The target is a glutaredoxin domain-containing protein from Chenopodioideae.

Target sequence: MNMMNIREAADPLEKVARLASESAVVIFSVSTCCMCHAVKRLFCGMGVNPTVYELDEDPRGREMEKALIRLLGNNYSPPVPVVFIGGKLVGAMDRVMASHINGSLVPLLKEAGALWL

Starting minibinder sequence: MSEEEIRRYIELFYRLFLDLREEAEEGESGGSSLEWRSFAIEAIPFLRLRTRSERIMRFLEELYEAAMRADPDEVDEVYRRFLNQ

All structures and binding outcomes described here come from computation, and none has been measured.

What does S38Y, in the binder's second helix, do to the starting design? It is expected to hurt. S38 rests against the target's C34, and with tyrosine there the model finds no reliable binding arrangement. The ring may be too bulky for this spot. The starting design remains the parent, the best design so far, from which each mutant is made.

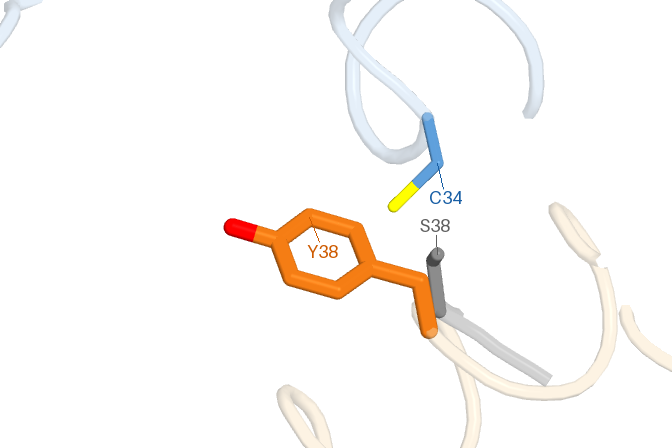
S38Y beside target C34, with the old side chain in gray, the new one in orange and the target in blue. The close-ups each come from a single predicted structure, whose polar contacts are dashed; only those that persist from model to model count as bonds in the text.

How does A43L, further along that helix, fare? The predicted effect is negative. A43 only grazes the target's M35, and the leucine mutant cannot be placed with confidence. Although leucine suits methionine chemically, there may be room here only for something small.

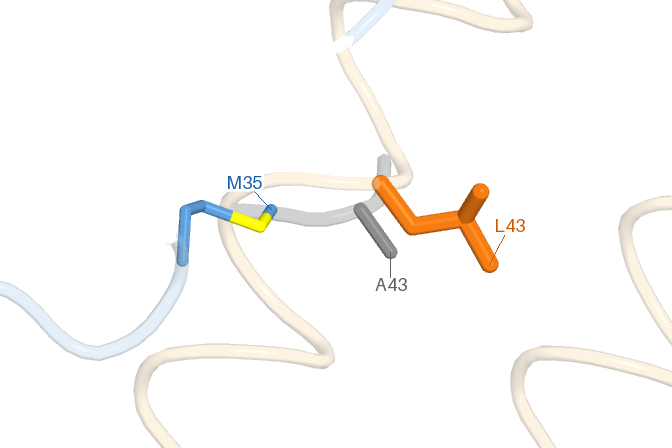
A43L near target M35, with the mutant laid onto the parent's pose.

What follows from combining L12E and L20K in helix 1 with F39A in helix 2? The set is predicted to be very harmful. In the parent, L12 lies against target M97, H100 and I101, L20 against target H37, and F39 against target M35 and A38. The mutant has no dependable pose. Adding charges and removing a ring probably spoils this largely nonpolar packing, though no single replacement can be blamed.

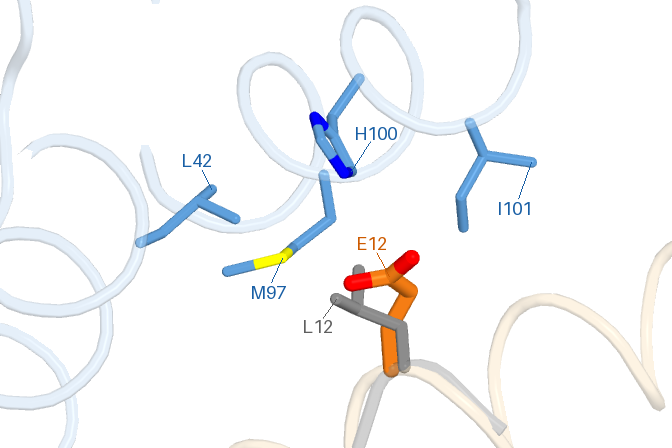
L12E with target L42, M97, H100 and I101, the mutant overlaid on the parent's pose.

What about R8K, early in helix 1? It is computed to be favorable, and this mutant becomes the parent. Lysine keeps the positive charge and leans on the target's I101 just as arginine does, so the contacts do not explain the gain.

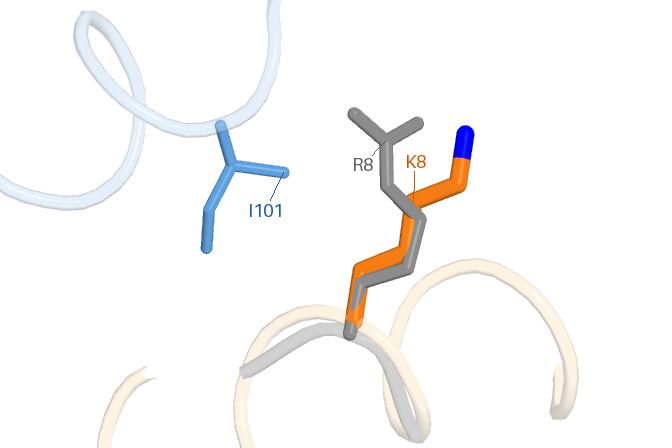
R8K next to target I101.

How do L16I and D19K in helix 1 work out alongside F46L in helix 2? They are expected to hurt badly. The parent's L16 touches target L42 and M97, its D19 forms a salt bridge with target R41, and its F46 meets target D94. The model cannot settle how the mutant sits. A positive lysine facing arginine is a plausible cause, but the other replacements may contribute.

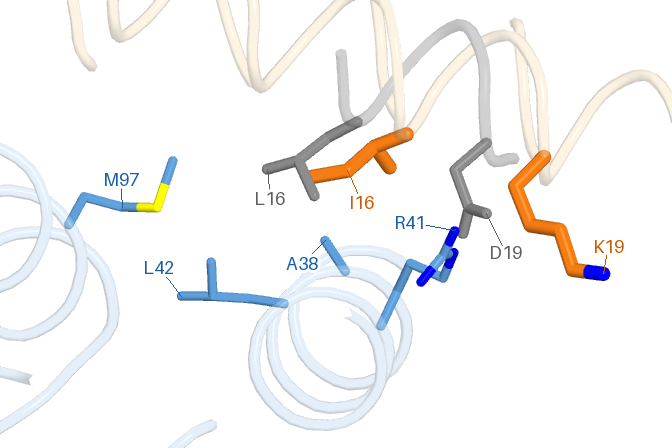
L16I and D19K among target A38, R41, L42 and M97.

What happens with L12P in helix 1 plus E42F and A43S in helix 2? The predicted effect is strongly negative, and no trustworthy pose emerges. Proline tends to break helices, and here it displaces the leucine that covers target M97, H100 and I101. The parent's E42 also lies on target C34 and M35, and its A43 skims that methionine, so the damage could have several sources.

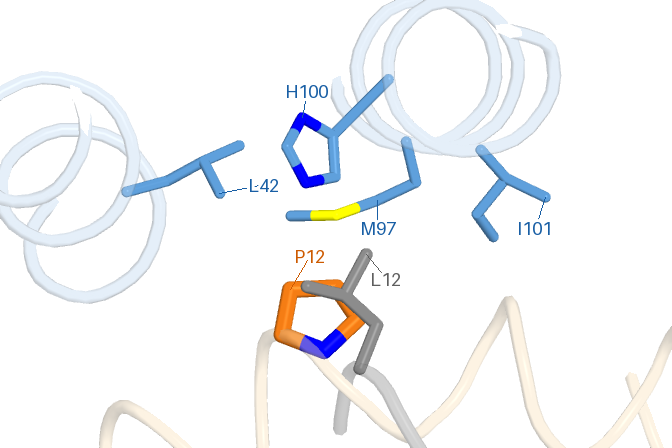
L12P with target L42, M97, H100 and I101, the mutant superimposed on the parent's pose.

What comes of S29I in a loop, R48E in helix 2 and Y64R in helix 3? Together they are predicted to be helpful, and all three join K8 in the new parent. None of these positions makes a lasting contact with the target before or after. An effect on the binder's own fold or charge is possible, but the contacts offer no explanation.

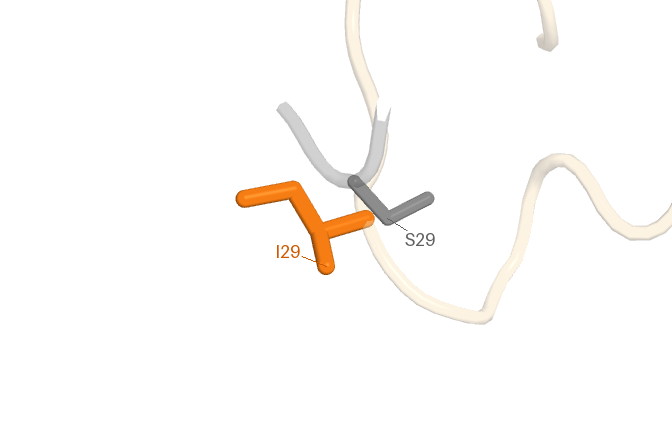
S29I, with no target residue near enough to draw.

How does helix 1 take K8I, Y9V and L16Y together? The combination is computed to be unfavorable. I8 still touches target I101, but V9 leaves it, keeping target M97 and adding M35 and M93. Position 16 moves from target L42 and M97 to H37 and R41. The binder shifts, and its L12 loses target H100 and I101. The altered side-chain sizes may seat the helix less well.

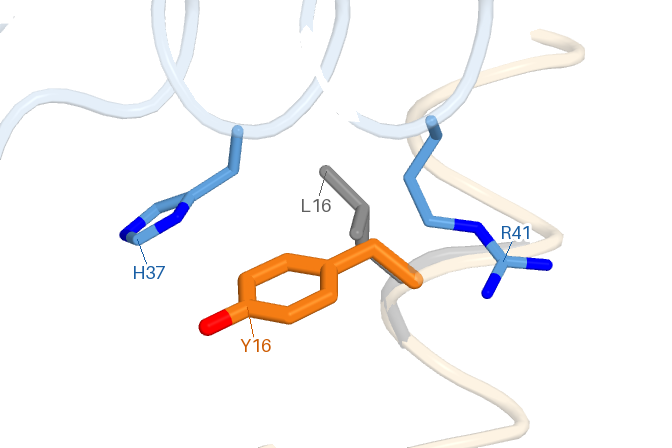
L16Y near target H37 and R41, with the parent laid onto the new pose.

What does Y9I do alone? It is expected to hurt a great deal. Isoleucine retains tyrosine's contacts with target M97 and I101, yet binder L12 comes away from I101, and binder L16 from target L42 and M97. New contacts, including those of binder F13 and F46 with target M93, apparently do not compensate. An aromatic ring at position 9 may hold the rest of the helix in place.

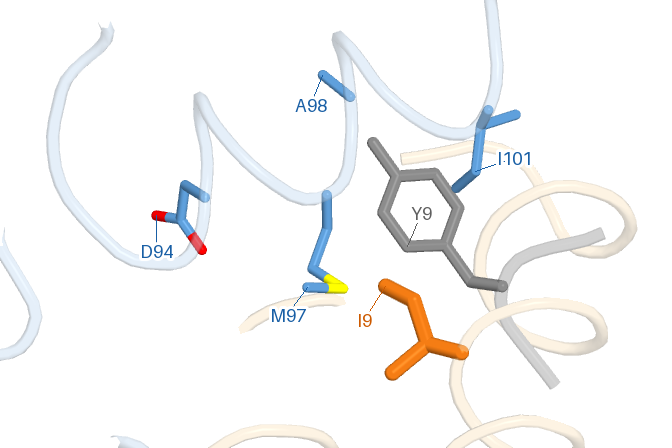
Y9I with target D94, M97, A98 and I101.

What is the result of E23D, toward the end of helix 1? The predicted effect is strongly positive, and D23 is carried forward. Like glutamate, aspartate touches and hydrogen bonds to target H37, but it also lies against target R41 and forms a salt bridge with it. Binder E22 now pairs with R41 too, while binder L20 gains target A38 and binder F39 gains target C34, though some packing elsewhere is lost. The shorter acid seems to let the helix settle where both H37 and R41 are served.

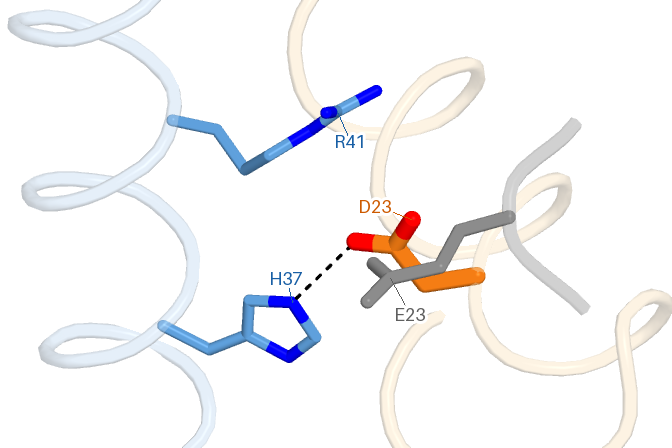
E23D beside target H37 and R41.

How does this parent respond to S38D in helix 2? The replacement is predicted to be harmless but brings no gain, so serine stays. Aspartate sits against target C34 as serine does. Set beside S38Y, this suggests that the position tolerates a small side chain, even a charged one, better than a large ring.

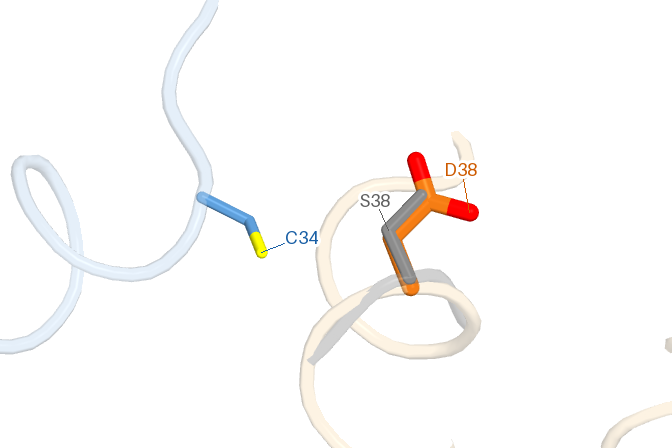
S38D next to target C34.

What about E35M and E42H in helix 2, with M57L in helix 3? This mutant is computed to be highly unfavorable. Binder position 35 keeps target C34 but loses target H37, as methionine cannot reproduce glutamate's hydrogen bond. H42 leaves target M35 and only brushes target Y76 and D94, while position 57 stays out of steady contact. The binder moves, breaking its D23 hydrogen bond to H37 and its E22 salt bridge to target R41. The lost acids are the likeliest cause.

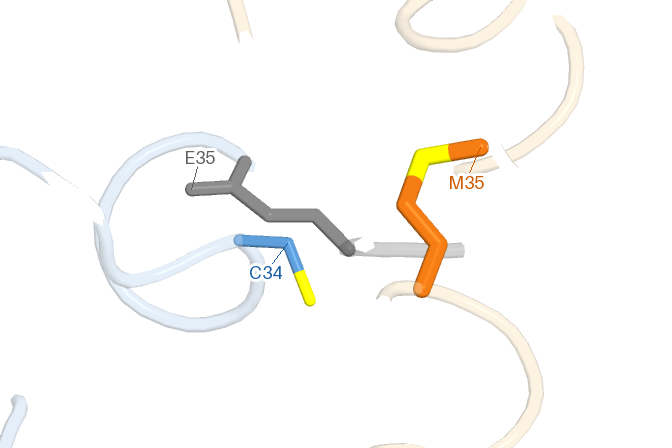
E35M near target C34, with the parent overlaid on the new pose.

How do S38D and E42H in helix 2 fare with E74R in helix 4? They are predicted to be very harmful. Position 38 moves from target C34 to M35, and position 42 from target M35 to P78. Position 74 has no stable target partner either way. Binder D23 loses target H37, and binder E22 its bridge to target R41. Since S38D alone is tolerated, suspicion falls on E42H, though it is not tested by itself.

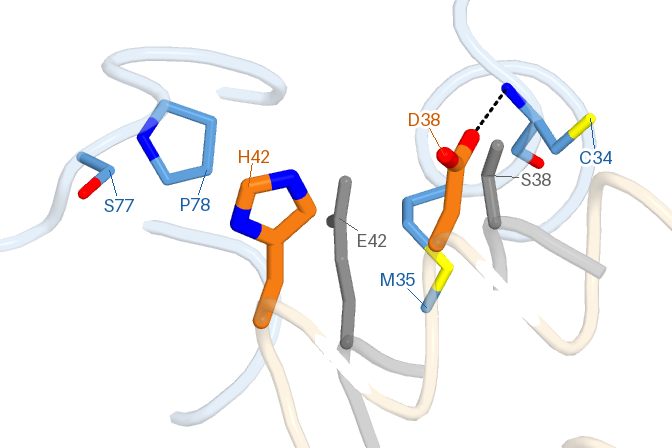
E42H and S38D with target C34, M35, S77 and P78, the parent laid onto the new pose.

What does E22R, a charge reversal in helix 1, bring? It is expected to hurt. The salt bridge from E22 to target R41 gives way to positive charges side by side, and binder D19 loses its bridge to R41 as well. Repulsion probably disturbs the arginine's place among the binder's acids.

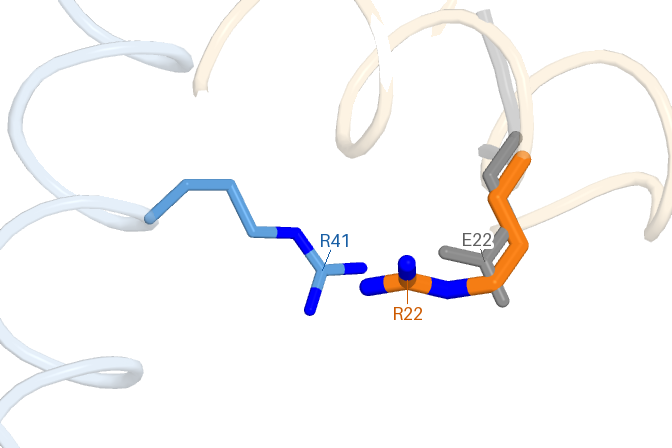
E22R beside target R41.

And R15M, also in helix 1? The predicted effect is large and negative. R15 has no persistent contact with the target, and methionine just skims target L42. Even so, binder D19 and E22 lose their salt bridges to target R41, and binder F39 loses target C34. R15 may help orient the nearby acids, but its own target contacts do not account for the result.

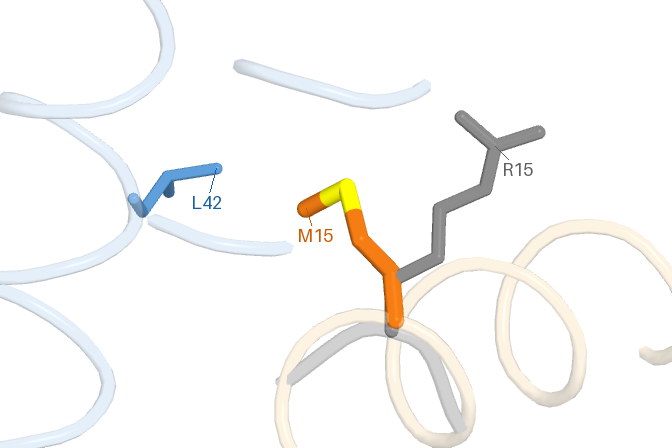
R15M near target L42.

How does Y9W in helix 1 compare with the parent? It is computed to be about neutral, and tyrosine is kept. Tryptophan holds on to target M97 and I101 and extends to D94 and A98. Taken with Y9I, this points to a preference for an aromatic side chain, with no evident reward for covering more surface.

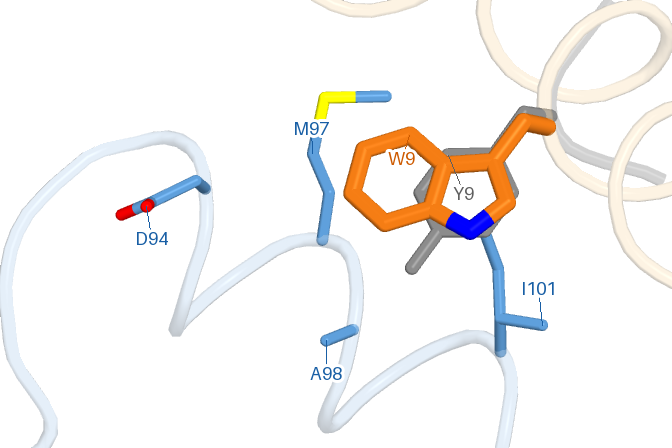
Y9W among target D94, M97, A98 and I101.

What happens with K8F, one position earlier? It is predicted to be highly harmful. Phenylalanine keeps target I101 and adds H100, and binder R50 gains a salt bridge to target D94. However, binder Y9 loses I101, L12 loses H100, and L20 loses target H37. The ring may compete with its neighbors for surface they already cover well.

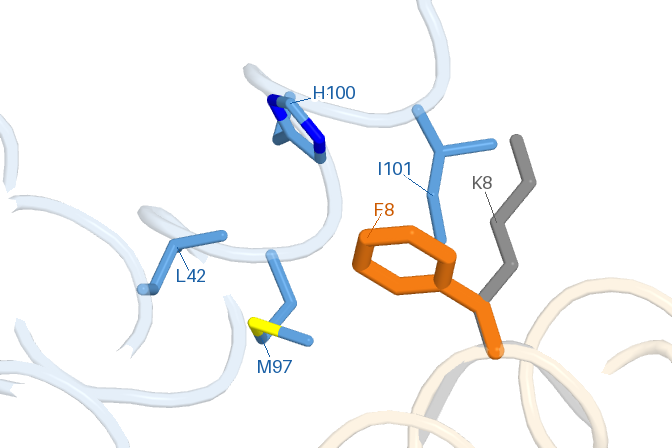
K8F with target L42, M97, H100 and I101, the parent superimposed on the new pose.

What is the effect of L20G in helix 1? It is expected to hurt severely. Leucine rests on target H37 and A38, whereas glycine keeps no regular contact. The binder slides, pulling its Y9 off target I101 and its L12 off H100 and I101. Both the missing side chain and glycine's tendency to loosen helices could be responsible.

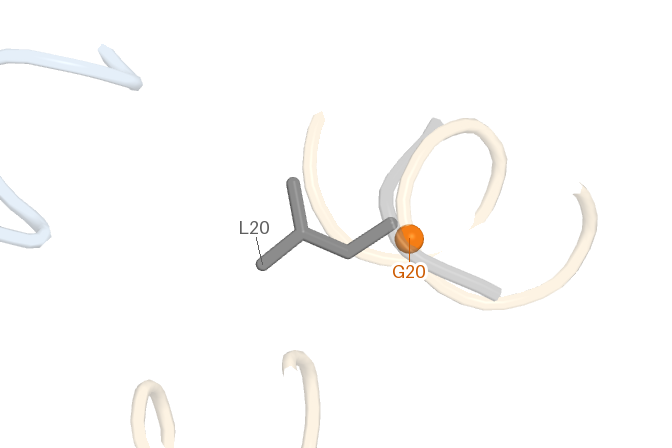
L20G, with the parent laid onto the new pose and no target residue close enough to show.

How does the neighboring replacement D19W turn out? It is computed to be unfavorable. Tryptophan still lies along target R41 and also reaches G45, but it cannot form aspartate's salt bridge. Binder E35 and F39 also lose target C34. In keeping with the mutant containing D19K, negative charge appears to matter more here than bulk.

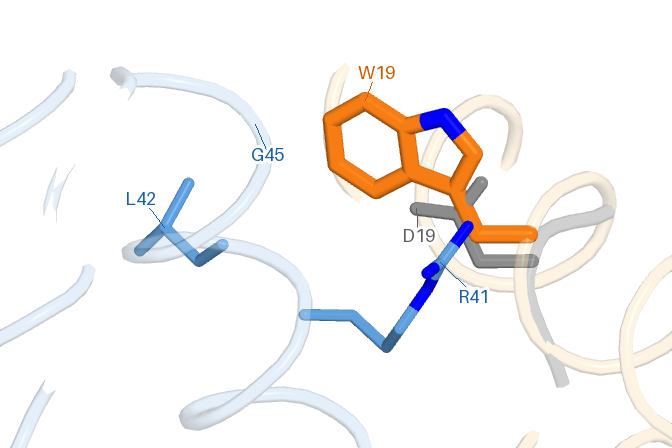
D19W near target R41, L42 and G45.

The best design overall carries R8K, E23D, S29I, R48E and Y64R. Together these replacements are computed to be strongly favorable relative to the start, and the interface is modelled with confidence.

Final sequence: MSEEEIRKYIELFYRLFLDLREDAEEGEIGGSSLEWRSFAIEAIPFLELRTRSERIMRFLEELREAAMRADPDEVDEVYRRFLNQ

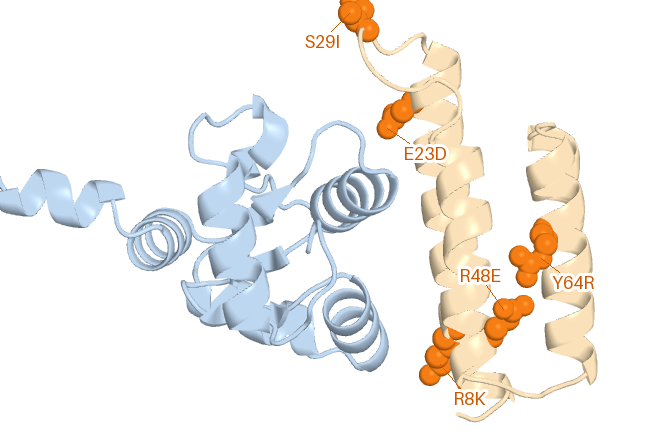
The whole final complex, with the target in pale blue, the binder in pale orange and the side chains that differ from the start as orange spheres.

Against this target, the predictions favor a first helix that is largely nonpolar along one stretch and acidic along the next. Binder Y9, L12 and F13 cover the patch formed by target M97, H100 and I101, with tyrosine or tryptophan preferred at position 9 and lysine alongside at position 8. Leucines at 16 and 20 continue the packing over target H37, A38 and L42. Binder D19, E22 and D23 then gather around target R41. Aspartate in place of glutamate at 23, engaging both H37 and R41, gives the largest predicted gain.

In helix 2, the favored design has E35 hydrogen bonding to target H37, a small residue at 38 beside target C34, and F39 on target C34, M35 and A38. Its E42 meets target M35, and its F46 meets target D94 and M97. The evidence for binder positions 35, 39, 42 and 46 comes only from combined replacements.

The predictions argue against bulk at binder positions 38 and 43, phenylalanine at 8, isoleucine at 9, glycine at 20, and giving up the acids that face target R41. Less directly, they discourage charge or proline at 12 and histidine at 42. They also favor keeping the binder's R15, even though it makes no steady contact with the target.